# Remodelling a nanobody surface against a MoaD/ThiS family protein

The target is a MoaD/ThiS family protein from a Planctomycetaceae bacterium; relatives in this family are small sulfur carriers with a ubiquitin-like fold. The binder is a nanobody. Both are numbered sequentially along the chains shown, so the binder's numbers do not follow an antibody scheme.

Target sequence: MSITVEFFGLARKRAGVASIEIDAHTIGTAFDVLESLLPKWADACLDDGHLKRSFLANVNSRTFVNDRNQPLQDGDHLLILAADVGG

Starting binder sequence: QVQLQESGGGLVQAGGSLRLSCTTSGLTLSVDILSWFRQAPGEEREFVGAIDVSDGKADYADSVKGRFTISRDNAKNTFYLQMNSLKTEDTAVYYCAAVQLSEDDDREFDEYWGQGTQVTVSS

This is the structural model for those sequences.
């Protein structure tokens, strides 16, 4: 199960990359994998395994999601959006 | 009842400019995040940019950064996407999407989508 995670704004700055491919079958698993791979991103963007309030996740540019149990499909594109672009 | 209405699409020559509008009606609470997406024929929908209404800060996809700007009117019921230095690659249907975060649960939100407006950039 391979998905692409793409980061924007502060989420991208903390991730240090524009995108990464990971193995995950739910939103929650994706966050857990990202926390392991990108701890500075997780410190900035996650709180207890959930996105902090100023970040949003979107699947395939179609649906905003916040449920850790939300399923992901092979080839899904998970966007991590942030409005804080550094002031 | 919340409704989003995009307008301002049309035909423009490469190098030109166009301003899209997204009017939010029926919202008694402020929109928290306003995003723009686009979809060209036969392609997947892609992110264009988003503005955090609380601080007015915006972020953009790399393909449009420096050329596109999201802003808000003083009445705070209309958002704009100013598109400058347009390229034929910018041809797409443009969608606005609004997210309203719940006051009661930090992880709950409502999302609303417009119907889209066509932008065609000719060479």
């Amino acid at each position: 199960m391979s998905i692409t995670v793409e980061f924007f704004g502060l989420a991208r700055k903390r991730a240090g990359v524009a995108s990464i491919e990971i193995d995950a079958h739910t939103i929650g698993t994706a966050f857990d994998v990202l926390e392991s791979l990108l701890p500075k991103w997780a410190d900035a963007c996650l709180d207890d395994g959930h996105l902090k309030r100023s970040f949003l996740a979107n699947v395939n540019s179609r649906t905003f999601v916040n449920d850790r149990n939300q399923p992901l499909q092979d080839g899904d594109h998970l966007l991590i959006l942030a409005a804080d672009v550094g002031g | 009842q919340v409704q989003l209405q995009e307008s301002g699409g049309g035909l423009v020559q490469a190098g030109g400019s166009l301003r899209l509008s997204c009017t939010t009606s029926g919202l008694t609470l402020s929109v928290d995040i306003l995003s723009w997406f686009r979809q060209a024929p036969g392609e997947e929908r892609e992110f264009v940019g988003a503005i955090d209404v609380s601080d007015g800060k915006a972020d953009y996809a790399d393909s449009v950064k420096g050329r596109f700007t999201i802003s808000r009117d003083n009445a705070k019921n209309t958002f704009y996407l100013q598109m400058n230095s347009l390229k034929t690659e910018d041809t797409a249907v443009y969608y606005c999407a609004a997210v309203q975060l719940s006051e009661d649960d930090d992880r709950e939100f409502d999302e609303y989508w417009g119907q889209g407006t066509q932008v065609t950039v000719s060479s």

Every structure and every binding outcome below comes from a prediction model, not from an experiment.

## The site

The nanobody covers a mostly greasy face of the target. Strand residues L56, F64, L81 and A82 supply nonpolar surface, and the loop residues A83 and V85 extend it. Around this patch lie charged groups: R12, R53 and R62 are positive, D84 negative. The strands also expose backbone groups that can hydrogen-bond.

In the starting model, the binder's CDR3 lies along L56 and F64. There V99 and F109 pack, while the side chain of E111 hydrogen-bonds to the backbone of F64. CDR1 contributes I33, which packs on L56. CDR2 places D52 against A83. The framework adds F37, F47 and W113 as nonpolar contacts, and D62 forms a salt bridge with R12.

Each trial below is compared with the working design, meaning the best version so far.

## Trial 1: D52V + E111M

Carrying D52V + E111M, the binder is predicted to attach to the target far less firmly. The working design stays the starting sequence.

Both substitutions replace an acid with a nonpolar side chain, one in CDR2 and one in CDR3. Before the change, D52 packs on A83, and E111 packs on F64 while hydrogen-bonding to its backbone. Afterwards the model finds no placement it trusts, so there are no new contacts to compare. Methionine cannot replace the side-chain hydrogen bond of E111, which may matter, but the pair was tested together and the blame cannot be divided.

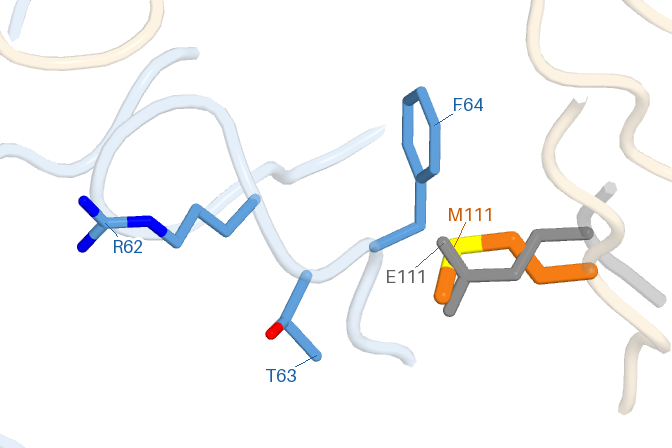
Close-up of E111M, with the old side chain in gray, the new one in orange and target residues R62, T63 and F64 in blue. Each close-up shows one of several predicted models, with close polar atoms joined by dashes; the text follows the consensus of the predictions, so the two can differ.

## Trial 2: L101F

The L101F variant is likely to bind the target more avidly than the running best. It becomes the working design.

Position 101 is in CDR3. The leucine packs on the target's R53; the phenylalanine packs on L56 instead. Both side chains are nonpolar, but phenylalanine is larger and aromatic. A plausible reading is that it makes better use of the greasy surface around L56 than leucine makes of the charged R53.

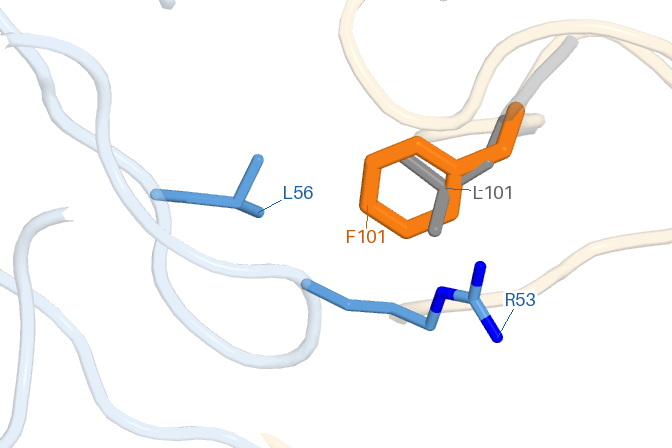
Close-up of L101F beside target residues R53 and L56.

## Trial 3: V99P

Shown here is this binder carrying V99P, which is predicted to underperform the running best in binding the target. The working design keeps V99.

V99, also in CDR3, packs on L56 and F64, and so does P99. Nearby, A97 now packs on F64, and S102 gains a backbone hydrogen bond to R53. A contact list this healthy does not explain the loss. Proline does restrict the backbone, so the cost may lie in the shape of the loop rather than in the side chain's own contacts.

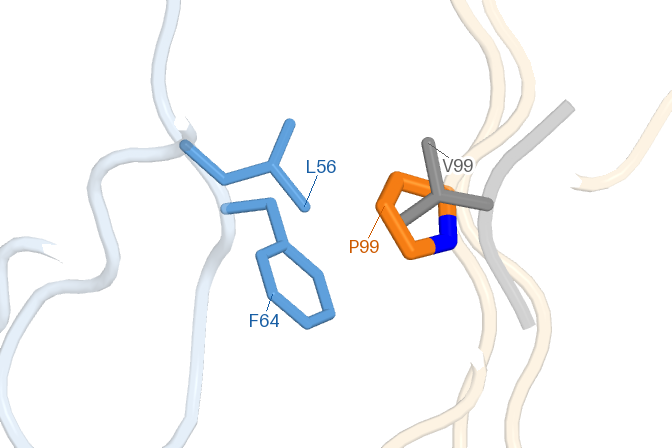
Close-up of V99P beside target residues L56 and F64.

## Trial 4: D52I + E111Q

D52I + E111Q yields a binder that, compared to the running best, is predicted to grip the target more firmly. Both substitutions are carried forward.

In CDR2, D52 touches only A83, whereas I52 packs on A82, A83 and D84. In CDR3, Q111 keeps the packing on F64 and the side-chain hydrogen bond to its backbone, and adds one to T63. F101 now also packs on A83. At S61, a backbone hydrogen bond from F47 takes the place of one from R45, and D55 no longer sits close to the like-charged D84.

The likely logic is a nonpolar side chain on a nonpolar patch, and an uncharged polar one where hydrogen bonds are available. The two changes arrived together, so their shares are unknown.

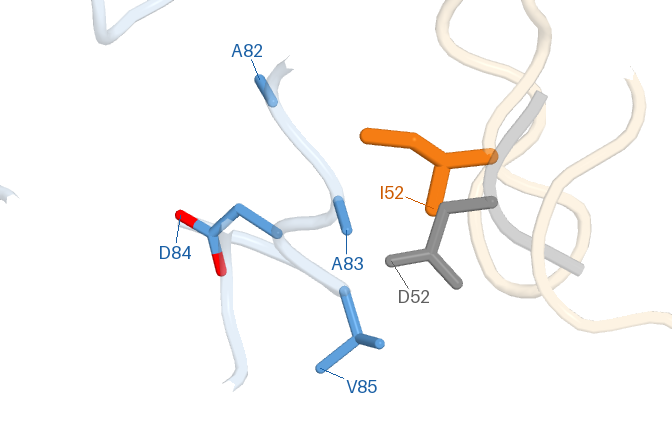
Close-up of D52I beside target residues A82, A83, D84 and V85.

## Trial 5: Q111L

Checked Q111L in silico; it looks like a large binder downgrade. The working design keeps Q111.

This trial isolates position 111. Glutamine hydrogen-bonds to T63 and to the backbone of F64 while packing on F64. Leucine is of similar size but cannot form those side-chain hydrogen bonds, and the model no longer finds a trustworthy placement. The inference is that polarity matters here, even beside a phenylalanine. That also casts suspicion on the methionine of trial 1, without proving its part.

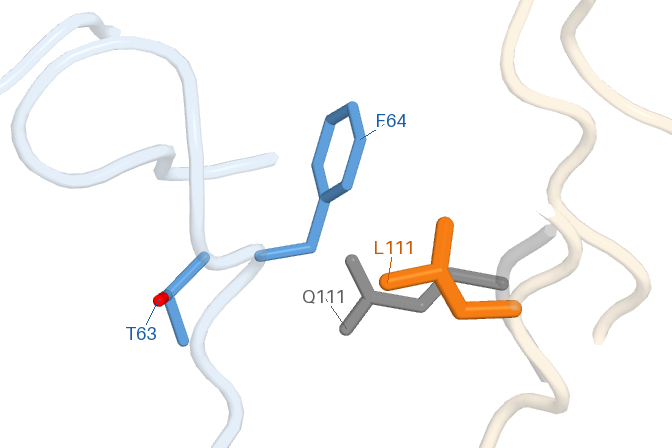
Close-up of Q111L beside target residues T63 and F64.

## Trial 6: E108T

Predicted binding affinity following E108T turns out about unchanged. The substitution is not carried forward.

E108 is in CDR3, at the margin of the interface, where it only grazes N66. The shorter, uncharged T108 does the same. With so little contact on either side of the change, a neutral result is unsurprising.

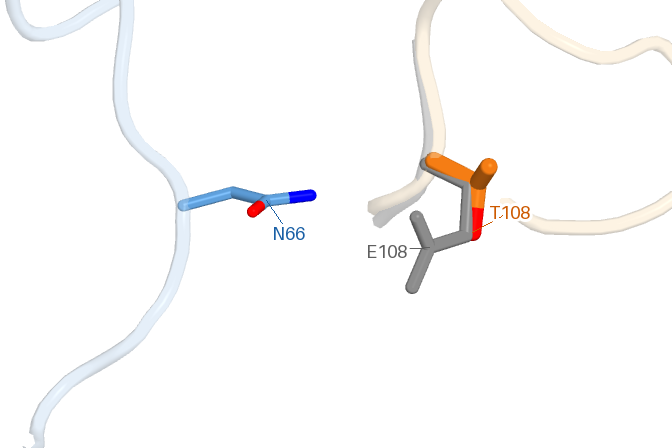
Close-up of E108T beside target residue N66.

## Trial 7: V99I

Carrying V99I, the binder is predicted to attach to the target with about equal firmness. V99 stays in the working design.

Isoleucine packs on L56 and F64, just as valine does. Elsewhere, R45 gains a backbone hydrogen bond to S61, and R107 gains a side-chain hydrogen bond to H50, yet the prediction does not improve. The two side chains are both nonpolar and branched, so the extra carbon apparently adds little.

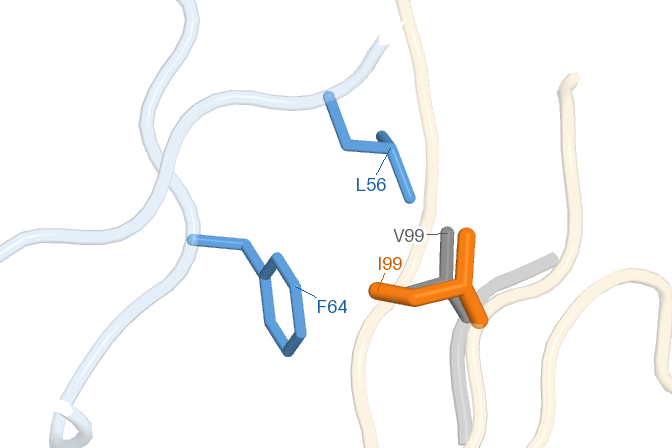
Close-up of V99I beside target residues L56 and F64.

## Trial 8: I33Q

The I33Q variant is likely to bind the target more avidly than the running best. It becomes the working design.

I33, in CDR1, packs on L56 and A83. Q33 keeps both contacts, and its side chain adds a hydrogen bond to the backbone of A82. The probable gain is that glutamine covers the same nonpolar surface while also satisfying a polar backbone group, which isoleucine cannot do.

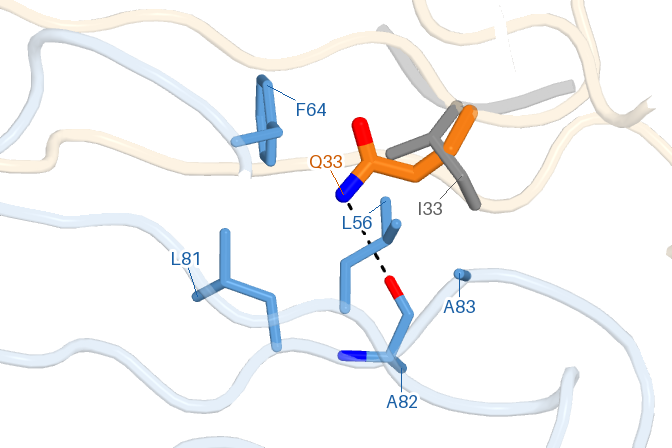
Close-up of I33Q beside target residues L56, F64, L81, A82 and A83.

## Trial 9: S35H

Shown here is this binder carrying S35H, which is predicted to underperform the running best in binding the target. S35 is retained.

S35 lies close to Q33 in the sequence and only brushes F64 and L81. H35 packs on both. However, Q33 loses its packing on L56 and its hydrogen bond to the backbone of A82. Other contacts shift too: R45 replaces F47 in the backbone hydrogen bond to S61, D59 hydrogen-bonds to the backbone of G9, and D106 packs on R53. The bulkier histidine probably gains its own contacts at its neighbor's expense.

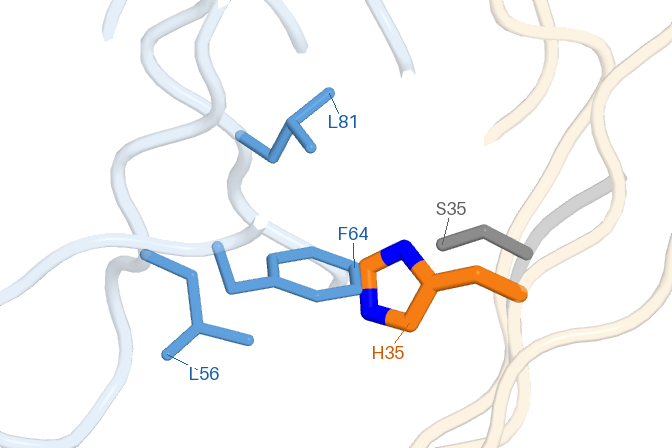
Close-up of S35H beside target residues L56, F64 and L81.

## Trial 10: S54Y

S54Y yields a binder that, compared to the running best, is predicted to grip the target about as firmly. The working design keeps S54.

S54, in CDR2, lightly touches D84 and V85. Tyrosine is far larger and aromatic, but it makes only a light contact with D84. Size alone seems to buy nothing if the side chain finds no surface to cover.

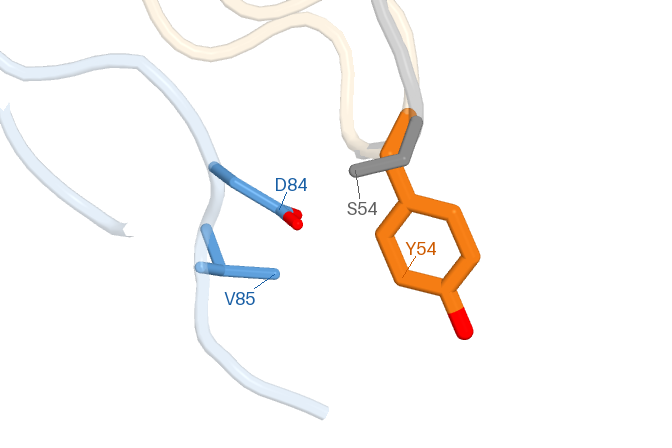
Close-up of S54Y beside target residues D84 and V85.

## Trial 11: D59I + E108N

Checked D59I + E108N in silico; it looks like a binder downgrade. Neither substitution is kept.

In the working design, D59 of CDR2 lightly touches F8, G9 and A82. I59 touches the same residues and L81, still lightly. N108 grazes N66, as E108 does, and D106 now packs on R53. These contacts do not explain the loss. E108T was neutral, which makes D59I the likelier cause, but asparagine is not threonine and the question stays open.

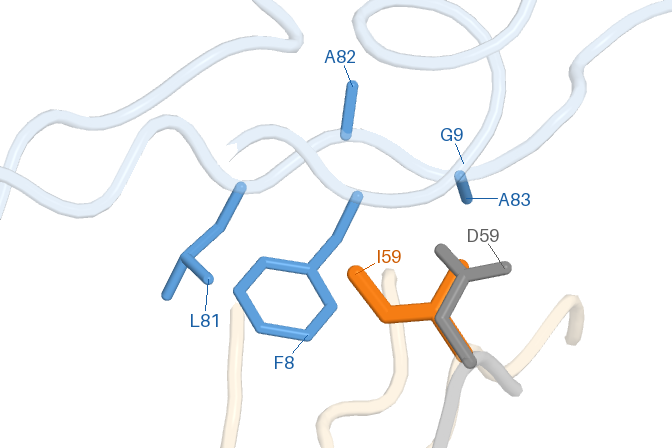
Close-up of D59I beside target residues F8, G9, L81, A82 and A83.

## Trial 12: S54G + V99A

Predicted binding affinity following S54G + V99A turns out about unchanged. Neither substitution is carried forward.

G54 keeps a faint contact with V85 but loses the one with D84. A99 is smaller than valine: it only grazes L56 and no longer reaches F64. Taken with V99I, this suggests that the size of a nonpolar side chain at 99 matters little, though a pair of changes could hide opposing effects.

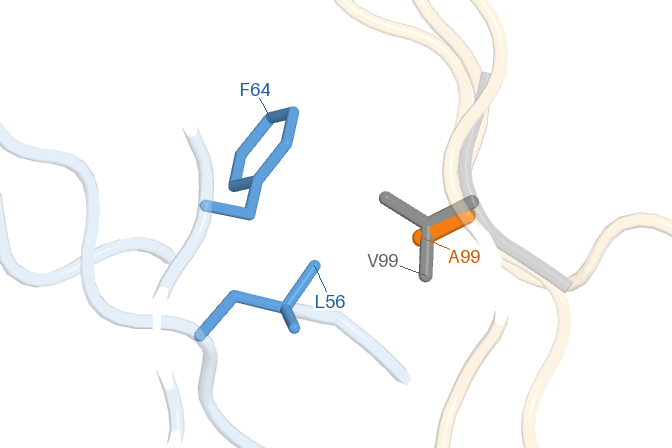
Close-up of V99A beside target residues L56 and F64.

## Trial 13: F101W + Q111R

Carrying F101W + Q111R, the binder is predicted to attach to the target far less firmly. The working design keeps F101 and Q111.

W101 packs on R53 and L56 and hydrogen-bonds to the backbone of R53, but loses A83. R111 retains the packing on F64 and the hydrogen bond to its backbone, and adds one to N66. E108 also hydrogen-bonds to N66, and D59 packs on F8. On paper this is a rich interface, so the contacts do not account for so large a drop, nor do they show which substitution is responsible.

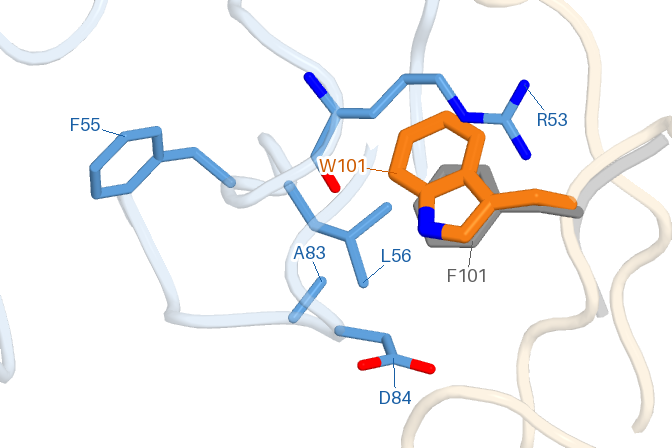
Close-up of F101W beside target residues R53, F55, L56, A83 and D84.

## Trial 14: D106Q

The D106Q variant is likely to bind the target about as well as the running best. D106 remains in place.

D106, in CDR3, forms a salt bridge with R53. Q106 has no charge and only skims that arginine. The prediction hardly moves, so this salt bridge seems to contribute little overall, perhaps because it sits among many other contacts.

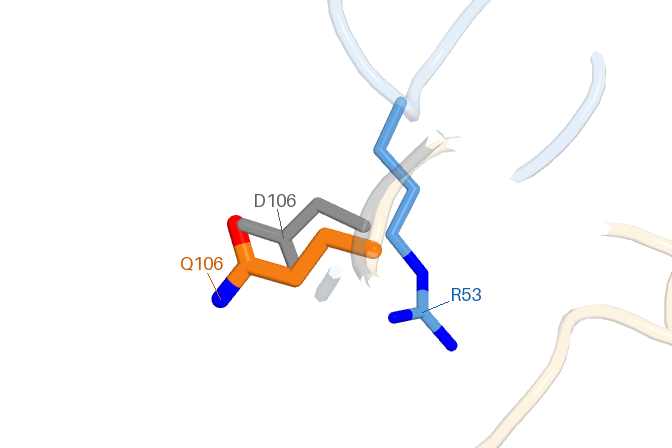
Close-up of D106Q beside target residue R53.

## Trial 15: F109P

Shown here is this binder carrying F109P, which is predicted to underperform the running best in binding the target. F109 is retained.

F109, in CDR3, packs on L56, F64, V65 and N66. P109 merely brushes L56 and N66. S54 gains a hydrogen bond to D84, which evidently does not compensate. The simplest inference is the loss of a broad aromatic surface from a nonpolar patch.

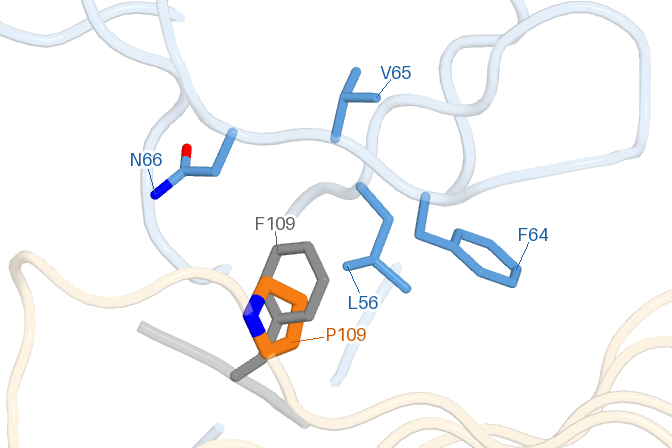
Close-up of F109P beside target residues L56, F64, V65 and N66.

## Trial 16: D55G + A97Q

D55G + A97Q yields a binder that, compared to the running best, is predicted to grip the target less firmly. The working design is unchanged.

G55, in CDR2, only grazes V85, where D55 packs on it. In CDR3, Q97 packs on F64, which A97 barely meets. Meanwhile F37 and W113 lose their packing on F64, and Q33 loses its hydrogen bond to the backbone of A82. New contacts from R45 and Q111 to S61 and T63, and from D106 to R53, do not make up for this. Crowding around F64 by the larger Q97 is a possible cause, but D55G may share it.

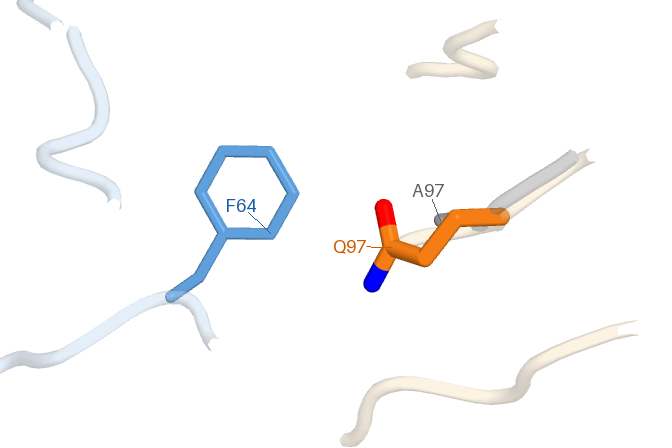
Close-up of A97Q beside target residue F64.

## The final design

The best design overall is the one reached in trial 8. It carries I33Q, D52I, L101F and E111Q, and is predicted to bind far better than the starting sequence.

Final binder sequence: QVQLQESGGGLVQAGGSLRLSCTTSGLTLSVDQLSWFRQAPGEEREFVGAIIVSDGKADYADSVKGRFTISRDNAKNTFYLQMNSLKTEDTAVYYCAAVQFSEDDDREFDQYWGQGTQVTVSS

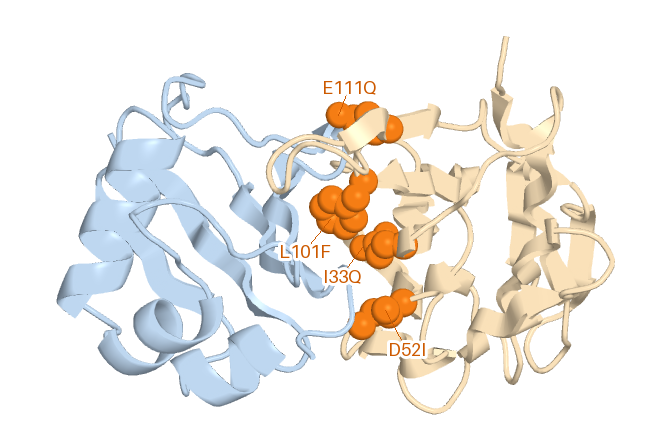
The whole final complex, with the target in pale blue, the binder in pale orange and the side chains that differ from the start as orange spheres.

## What this target wants from a binder

The predictions favor a binder that covers the greasy patch and also serves the polar groups at its edges. Position 111 shows this most clearly: it needs an uncharged polar side chain that can hydrogen-bond beside F64. Leucine there is strongly disfavored, while methionine and arginine appeared only in poor pairs. Position 33 favors glutamine, which packs on L56 and A83 and reaches the backbone of A82.

Aromatic side chains suit positions 101 and 109, near L56. Phenylalanine is the favored choice at 101; tryptophan is doubtful, having been tested only alongside Q111R. Position 52 probably favors isoleucine against A82 and A83, though its benefit was never separated from that of E111Q. Position 99 tolerates nonpolar side chains of different sizes but not proline.

Small side chains are the safer choice at 35, and perhaps at 97, where larger ones coincide with lost contacts nearby. Positions 54, 106 and 108 look permissive, so they offer little leverage. D59 is best left alone until it is tested singly. The framework contacts from F37, F47, D62 and W113 were never varied, so their importance is assumed from the model rather than tested.

The broader lesson is to judge a substitution by what its neighbors keep as well as by what it gains. Several variants here add contacts and are still predicted to bind less well.